# Designing a minibinder against holo-[acyl-carrier-protein] synthase

The target is bacterial holo-[acyl-carrier-protein] synthase.

Target sequence: MIYGIGTDLVEVERIKKELASYGEKFMNMLFTESEKTYCTRAENLAIQAQCFAARFAAKEAFLKALGSGLRGGLKWKDVEVVNNGLGKPELHMQNTAKQICDDAGINKIHVSLSHTKESAIAVVILEKLEIEIGG

Starting minibinder: ETPVQKFKRIVEEHVDKAQFVETEEEARELIREAKRRLRKLKRENPDDDELKEDIDRAINFLAMYIRYELSENLEAAASGVPRPKKKRRQ

Here is the predicted structure of the unmutated complex.
């Protein structure tokens, strides 16, 4: 059963402006060390901004799919984008985000990312096993 | 003081105060104050599209940042380990 669907579109230029304006404050609020390491492998700052924009879009899309926003101590860093062994992006939940998913019976999370030079988009689908009413 | 200088000062003041927010009520009050001051500045400068766009971005950033700092401070208090804080900005 689909628990929720979320999508978000993020302008890459917005991410560049946030980085220029707030630097590490913006980064530390939104991204894990793993995400920062992944996105900063490229020397080109525009490519880095595209990478961060996609990850921010994924986190926002997750919040929309969940429907609750950032309540109850939920942080953007609790939602982590990780690339698997095939290079496919996946969402890994930590801390409060993991607890919320567990409580809701959400057992599969799908993400798809795409971007241009100007924009990044993410789609997130949350699945709940229909007969698993856990609690 | 130019409108841009006032904008930057308001943002810096709220960034600095965010580090010391320890309750939900303090966070809500600080966010409300930031929105009030920035929206007033936006109304005072109706023809400056770049400043208005920067103000809208800053309101969103400050709301996120103040709640982030609150969450970090609450987590530290629950664990009994004081959080290192940056020196106060002016």
């Amino acid at each position: 059963m689909i628990y929720g669907i979320g999508t978000d579109l993020v302008e890459v230029e917005r991410i560049k402006k946030e980085l220029a304006s707030y630097g590490e404050k913006f980064m530390n609020m939104l991204f894990t060390e793993s995400e920062k390491t992944y996105c900063t492998r490229a020397e080109n700052l525009a490519i880095q901004a595209q990478c961060f924009a996609a990850r921010f879009a994924a986190k926002e899309a997750f919040l929309k799919a969940l429907g609750s926003g950032l309540r109850g101590g939920l942080k953007w860093k609790d939602v982590e984008v990780v690339n698997n062994g095939l290079g496919k992006p996946e969402l890994h939940m930590q801390n409060t985000a993991k607890q919320i998913c567990d409580d809701a019976g959400i057992n599969k999370i799908h993400v798809s990312l795409s971007h241009t030079k100007e924009s990044a988009i993410a789609v997130v689908i949350l699945e709940k096993l229909e007969i698993e009413i856990g609690g | 003081e130019t409108p841009v200088q006032k904008f930057k000062r308001i943002v810096e003041e709220h960034v600095d105060k965010a580090q010391f927010v320890e309750t939900e009520e303090e966070a809500r009050e600080l966010i409300r104050e930031a929105k009030r001051r920035l929206r007033k500045l936006k109304r005072e400068n109706p023809d400056d599209d770049e400043l208005k766009e920067d103000i809208d971005r800053a309101i969103n950033f400050l709301a996120m940042y103040i709640r982030y700092e609150l969450s970090e401070n609450l987590e530290a208090a629950a664990s009994g380990v004081p959080r290192p804080k940056k020196k106060r900005r002016q």

All structures and binding outcomes here are computational predictions, and none has been measured.

1. What happens when the binder takes Y65Q and Y68W together? The modelled interface deteriorates sharply from the starting design, and both mutations are dropped. The two tyrosines sit on the binder's third helix, where Tyr65 rests against the target's Lys25 and Met29, and Tyr68 against its Asn28 and Met29. The variant cannot be placed reliably on the target, so its contacts are unknown. Losing one ring or enlarging the other could spoil the fit, but this design cannot separate the two.

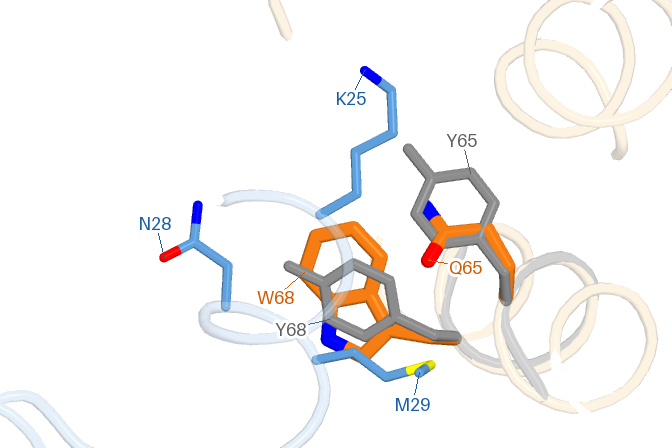
Y68W and Y65Q, laid onto the earlier design's pose, with old side chains in gray, new ones in orange and the target's Lys25, Asn28 and Met29 in blue. Here and below, any dashes link polar atoms that lie close in one sampled model; the text goes by what most predictions agree on, which may be fewer bonds.

2. How does the pair N60T and Y65D fare? The modelled interface again deteriorates badly, so the starting design stays. On the third helix, the binder's Asn60 only grazes the target's Arg14, while Tyr65 lies against target Lys25 and Met29. No dependable binding mode emerges after the change. An aspartate might seem a natural partner for a lysine, but it cannot cover nonpolar carbons as a ring does, which makes Y65D the likelier cause, though it is not tested alone.

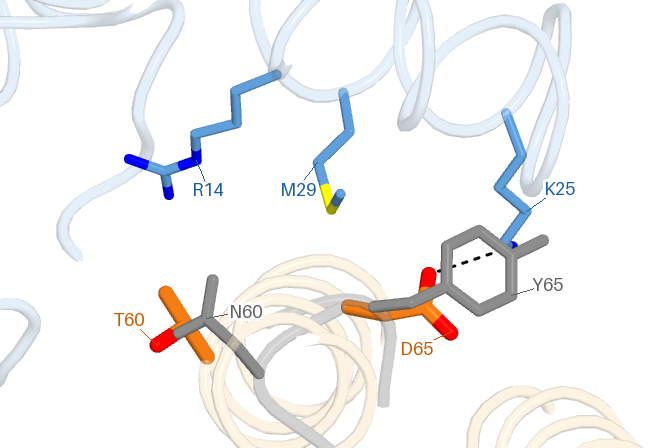
Y65D and N60T, with the target's Arg14, Lys25 and Met29.

3. What do E53Q and M64F do, both on the third helix? They make the modelled interface much worse, and neither is kept. Beforehand, the binder's Glu53 just reaches the target's Lys17, and Met64 nestles against target Met29 and Trp76. Afterwards the binder's position is too uncertain to read contacts from. A rigid ring may not fit where a flexible methionine does, or removing a negative charge near a lysine may be costly.

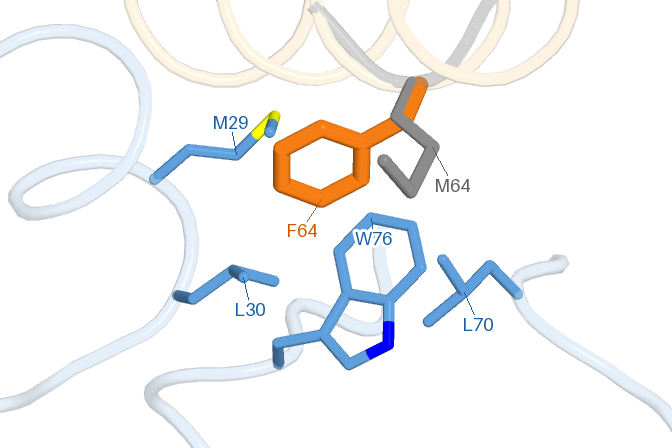
M64F, laid onto the earlier design's pose, with the target's Met29, Leu30, Leu70 and Trp76.

4. What is the effect of V15F, on the first helix? The modelled interface improves, and this becomes the best design so far. The binder's Val15 touches only the target's Lys25, whereas Phe15 keeps that contact and also reaches target Tyr22. On the third helix, the binder's Phe61 now meets Lys25 as well. The larger side chain probably fills space that valine leaves open, offering a ring to both the tyrosine and the lysine's carbon chain.

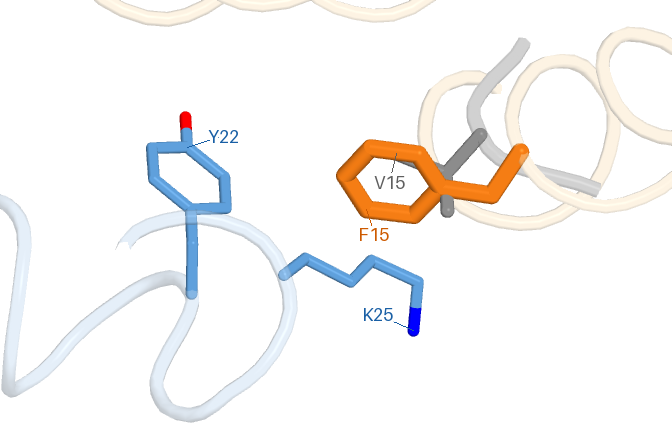
V15F beside the target's Tyr22 and Lys25.

5. How does Y68M compare with the best design so far? The modelled interface deteriorates steeply, and Tyr68 is retained. The binder's tyrosine lies across the target's Asn28 and Met29, while methionine holds on to Met29 alone. Being hydrophobic is apparently not enough here, and the broad ring may be needed to cover Asn28 too.

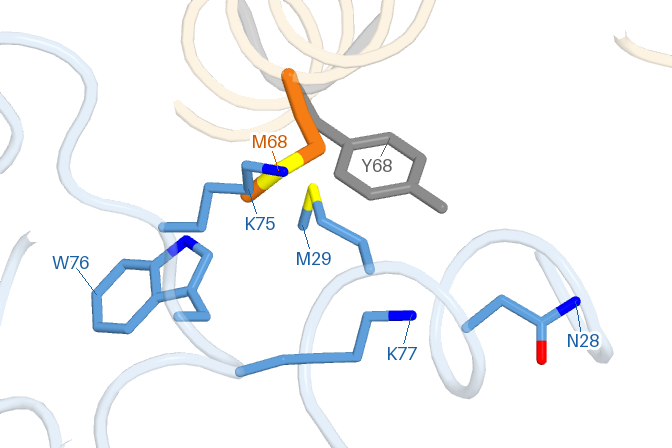
Y68M, with the target's Asn28, Met29, Lys75, Trp76 and Lys77.

6. What follows from putting a charge on the first helix with V11E? The modelled interface improves, and V11E is carried forward with V15F. The binder's Val11 has no consistent contact with the target, but Glu11 forms a hydrogen bond to target Tyr22. Elsewhere, the binder's Arg57 settles against target Glu18. Glutamate is longer than valine and can accept a hydrogen bond from a tyrosine hydroxyl, so it plausibly adds a polar anchor to a residue that Phe15 already touches.

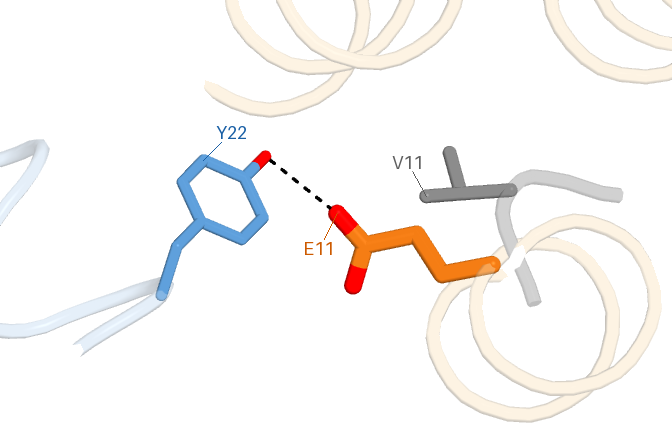
V11E and the target's Tyr22.

7. What if the third helix takes R57Y? A large deterioration of the modelled interface follows, and the mutation is discarded. The binder's Arg57 lies along the target's Lys17 and Glu18, with its positive charge close to that of the lysine. Tyrosine would remove this repulsion, yet the variant has no trustworthy placement on the target. Arginine's flexible reach and its attraction to Glu18 may be worth more than the repulsion costs.

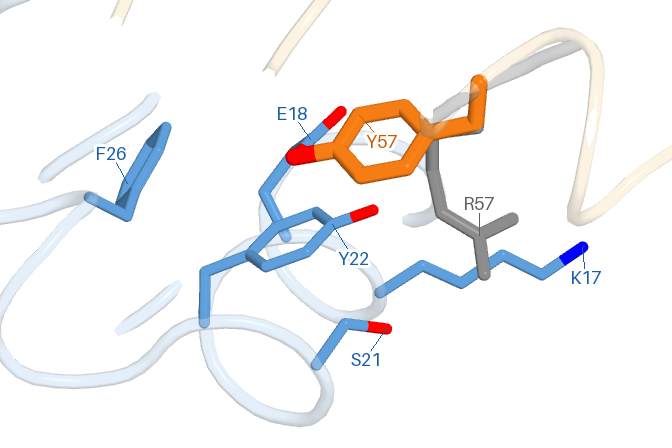
R57Y, laid onto the earlier design's pose, with the target's Lys17, Glu18, Ser21, Tyr22 and Phe26.

8. How does the interface respond to E72D, further along the same helix? The modelled interface deteriorates, so Glu72 stays. The binder's glutamate forms a salt bridge with the target's Lys75. The shorter aspartate keeps that bridge and also presses against the lysine, while the binder's Glu11 gains packing with target Tyr22. These contacts do not explain the decline.

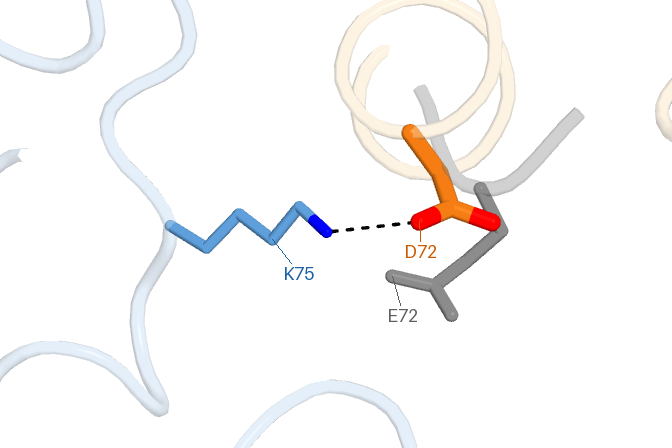
E72D next to the target's Lys75.

9. What does F15N do on the first helix? The modelled interface deteriorates markedly, and the mutation is not kept. Where the binder's Phe15 leans on the target's Tyr22 and Lys25, Asn15 merely brushes Lys25. Binder Glu11 picks up packing against Tyr22, which evidently does not compensate. A small polar side chain probably reopens the space that the ring fills.

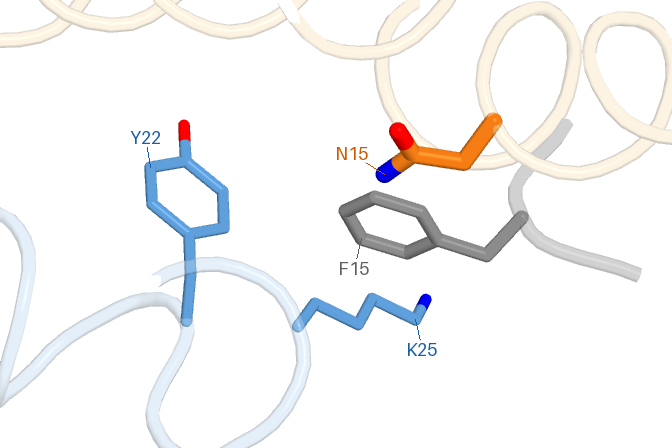
F15N, with the target's Tyr22 and Lys25.

10. And what about F15Y at the same position? Here too the modelled interface deteriorates severely, leaving Phe15 in place. The binder's Tyr15 still lies against the target's Lys25 but loses the contact that phenylalanine makes with target Tyr22. The only chemical difference is a hydroxyl, which may be hard to accommodate and so push the ring out of position.

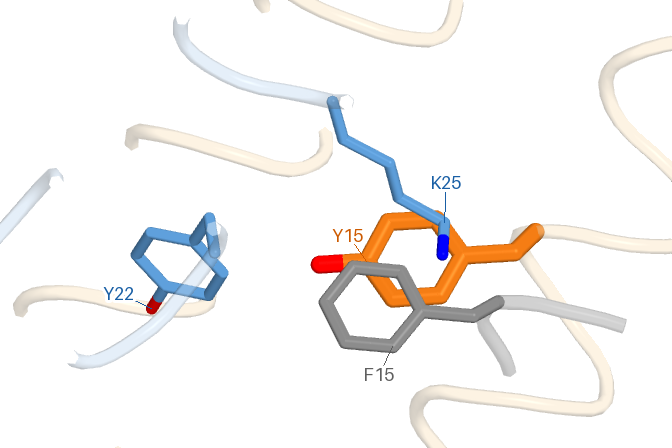
F15Y, with the target's Tyr22 and Lys25.

11. What comes of combining A58G and M64N on the third helix? The modelled interface improves, and both join V11E and V15F in the best design so far. Binder position 58 only skims the target's Tyr22 before and after, and Asn64 touches target Met29 just as Met64 does. Elsewhere, the binder's Glu11 gains packing against Tyr22, while its Arg57 loses packing against target Glu18. These shifts offer no clear explanation. Glycine or asparagine may let the helix seat a little differently, but neither mutation can be credited alone.

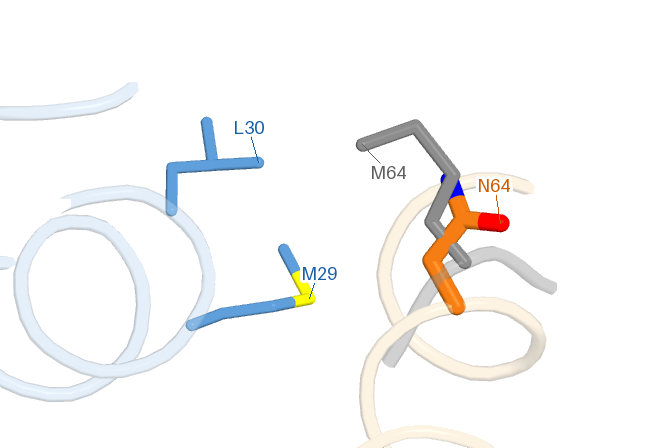
M64N, with the target's Met29 and Leu30.

12. How does F61V, in the middle of the third helix, turn out? The modelled interface deteriorates drastically, so Phe61 remains. This binder ring sits among the target's Tyr22, Lys25, Phe26 and Met29, a patch of aromatic rings and aliphatic chains. With valine there, no reliable complex is predicted. Valine is also hydrophobic, but it is probably too short to fill the patch, and its branched shape is less suited to a helix.

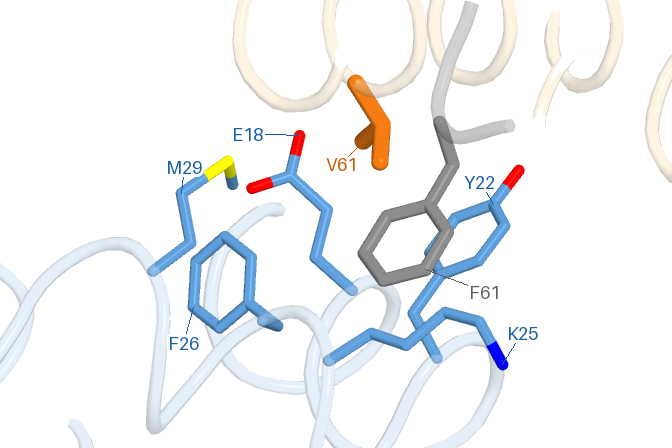
F61V, with the target's Glu18, Tyr22, Lys25, Phe26 and Met29.

13. What is the result of R57E together with Y68T? The modelled interface deteriorates by a wide margin, and both are dropped. In the best design so far, binder Arg57 lies against target Lys17 and forms a salt bridge with Glu18, whereas Glu57 only grazes target Tyr22. Binder Tyr68 covers target Asn28 and Met29 and hydrogen bonds to the Asn28 backbone, while Thr68 keeps just Met29. Either the reversed charge or the missing ring could account for the result.

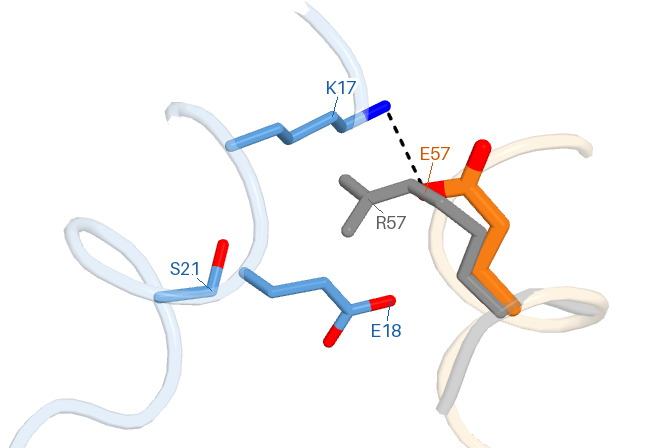
R57E, with the target's Lys17, Glu18 and Ser21.

14. What happens with a larger ring on the first helix, F15W? The modelled interface deteriorates greatly, and Phe15 is kept. The binder's Trp15 touches the target's Tyr22 and Lys25, the same partners as phenylalanine, so the contacts alone do not account for the loss. Taken with valine, asparagine and tyrosine, the result suggests a site that suits the size and plain nonpolar character of a phenyl ring.

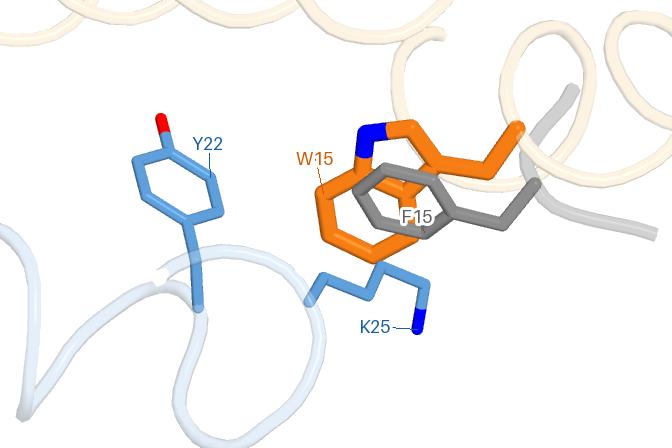
F15W, with the target's Tyr22 and Lys25.

15. How does the design fare with G58A, which restores the original alanine, plus Y68D? The modelled interface deteriorates heavily, and neither mutation goes forward. Binder position 58 still only skims target Tyr22. Asp68 touches target Met29 but gives up the tyrosine's packing and hydrogen bond with Asn28. The binder also loses packing from Tyr65 to Met29 and from Glu11 to Tyr22, though its Arg57 regains packing with target Glu18. The loss at Asn28 echoes Y68M, but G58A may contribute too.

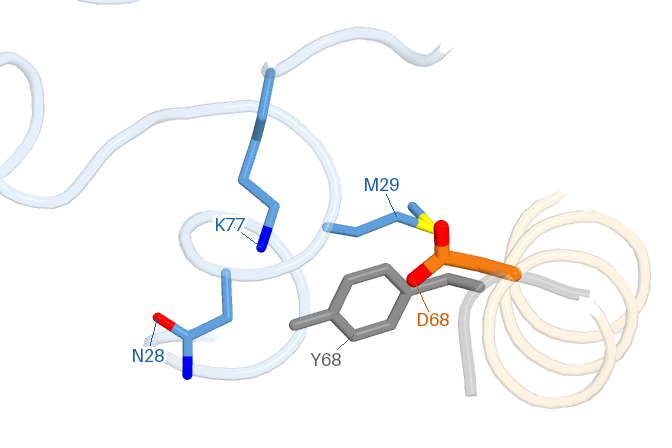
Y68D, with the target's Asn28, Met29 and Lys77.

16. What does S71Q do, toward the end of the third helix? The modelled interface is essentially unchanged, and the best design so far keeps Ser71. The binder's serine hydrogen bonds to the target's Lys75, while glutamine rests against that lysine instead. One modest contact seems to substitute for another, suggesting some tolerance at this position.

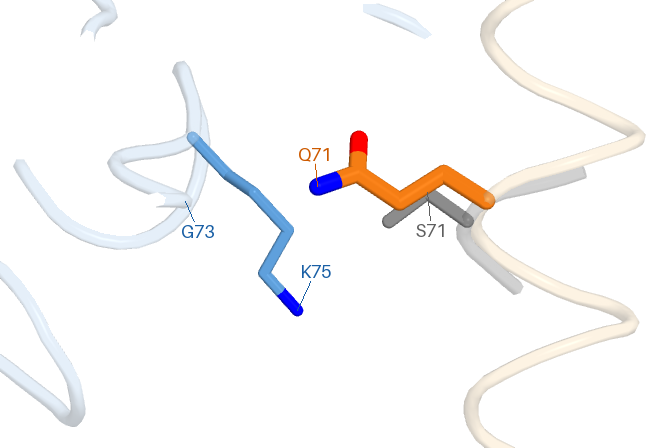
S71Q, with the target's Gly73 and Lys75.

17. What is the effect of F61S? The modelled interface deteriorates sharply, and the mutation is rejected. The binder's Phe61 contacts the target's Tyr22, Lys25, Phe26 and Met29, and with serine in its place the binder cannot be positioned with any certainty. Since nonpolar valine and polar serine fare alike, the bulk of the ring is probably what both lack.

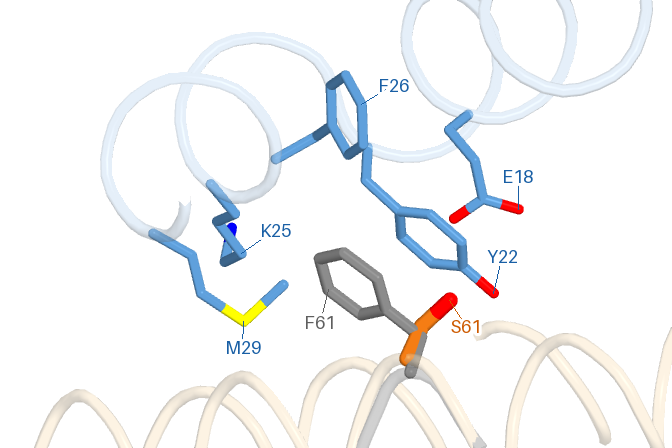
F61S, laid onto the earlier design's pose, with the target's Glu18, Tyr22, Lys25, Phe26 and Met29.

18. What happens when Y68Q is paired with E75R? The modelled interface deteriorates, and neither is adopted. Binder Gln68 loses the tyrosine's contacts with target Asn28, keeps Met29, and adds packing with target Lys75 and Trp76 and hydrogen bonds to the backbone of Leu74 and Trp76. The binder's Glu75 forms a salt bridge with target Lys75, whereas Arg75 puts a like charge against that lysine. The arginine also touches target Asn95, forms a salt bridge with Asp78, and hydrogen bonds to Thr96 and the Gly73 backbone. Binder Ser71 trades its hydrogen bond to Lys75 for packing with Gly73 and Lys75. The new contacts apparently do not repay the lost ones and the repulsion, though each mutation's share is unknown.

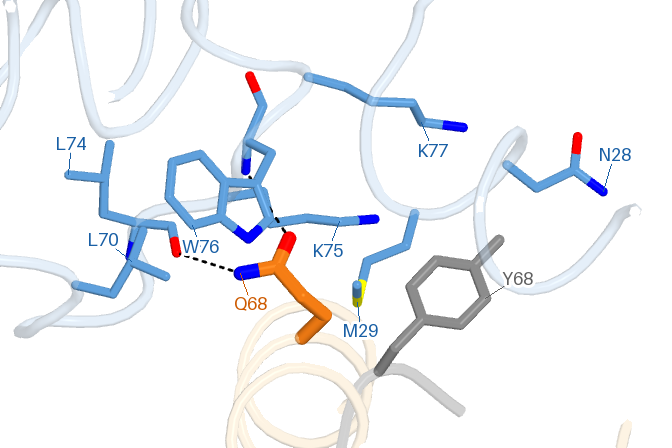
Y68Q, with the target's Asn28, Met29, Leu70, Leu74, Lys75, Trp76 and Lys77.

The best design overall is design 11, which carries V11E, V15F, A58G and M64N. Its interface is predicted with confidence and is far better than the modelled interface of the starting design.

Final sequence: ETPVQKFKRIEEEHFDKAQFVETEEEARELIREAKRRLRKLKRENPDDDELKEDIDRGINFLANYIRYELSENLEAAASGVPRPKKKRRQ

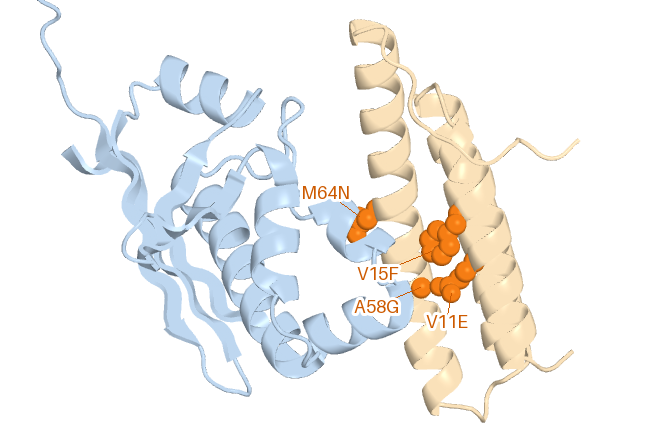
The whole final complex, with the target in pale blue, the binder in pale orange and the side chains that differ from the start as orange spheres.

So what does this target want from a binder? The predictions favor a helix that lays aromatic side chains over the target's Tyr22, Lys25, Phe26, Asn28 and Met29. Binder Phe61 sits at the center, and Tyr68 spans Asn28 and Met29 while hydrogen bonding to the backbone. Tyr65 appears to belong with them, although it is only ever changed alongside another residue. From the binder's first helix, the predictions favor phenylalanine at 15, against target Tyr22 and Lys25, and glutamate at 11 to hydrogen bond with Tyr22.

Around this core, the favored design matches charges. Binder Glu53 pairs with target Lys17, binder Arg57 with target Glu18, and binder Glu75 with target Lys75. Glutamate is predicted to serve better than aspartate at binder position 72, and position 71 accepts serine or glutamine. Gly58 and Asn64 are favored as a pair, for reasons that remain unclear.

The predictions argue against shrinking the binder's Phe61, putting tyrosine in place of Arg57, or giving up Tyr68's hold on target Asn28. They also disfavor even close relatives of Phe15, such as tyrosine and tryptophan. On this target, keeping well-fitted rings on the central patch is expected to matter more than collecting extra polar contacts at its edge.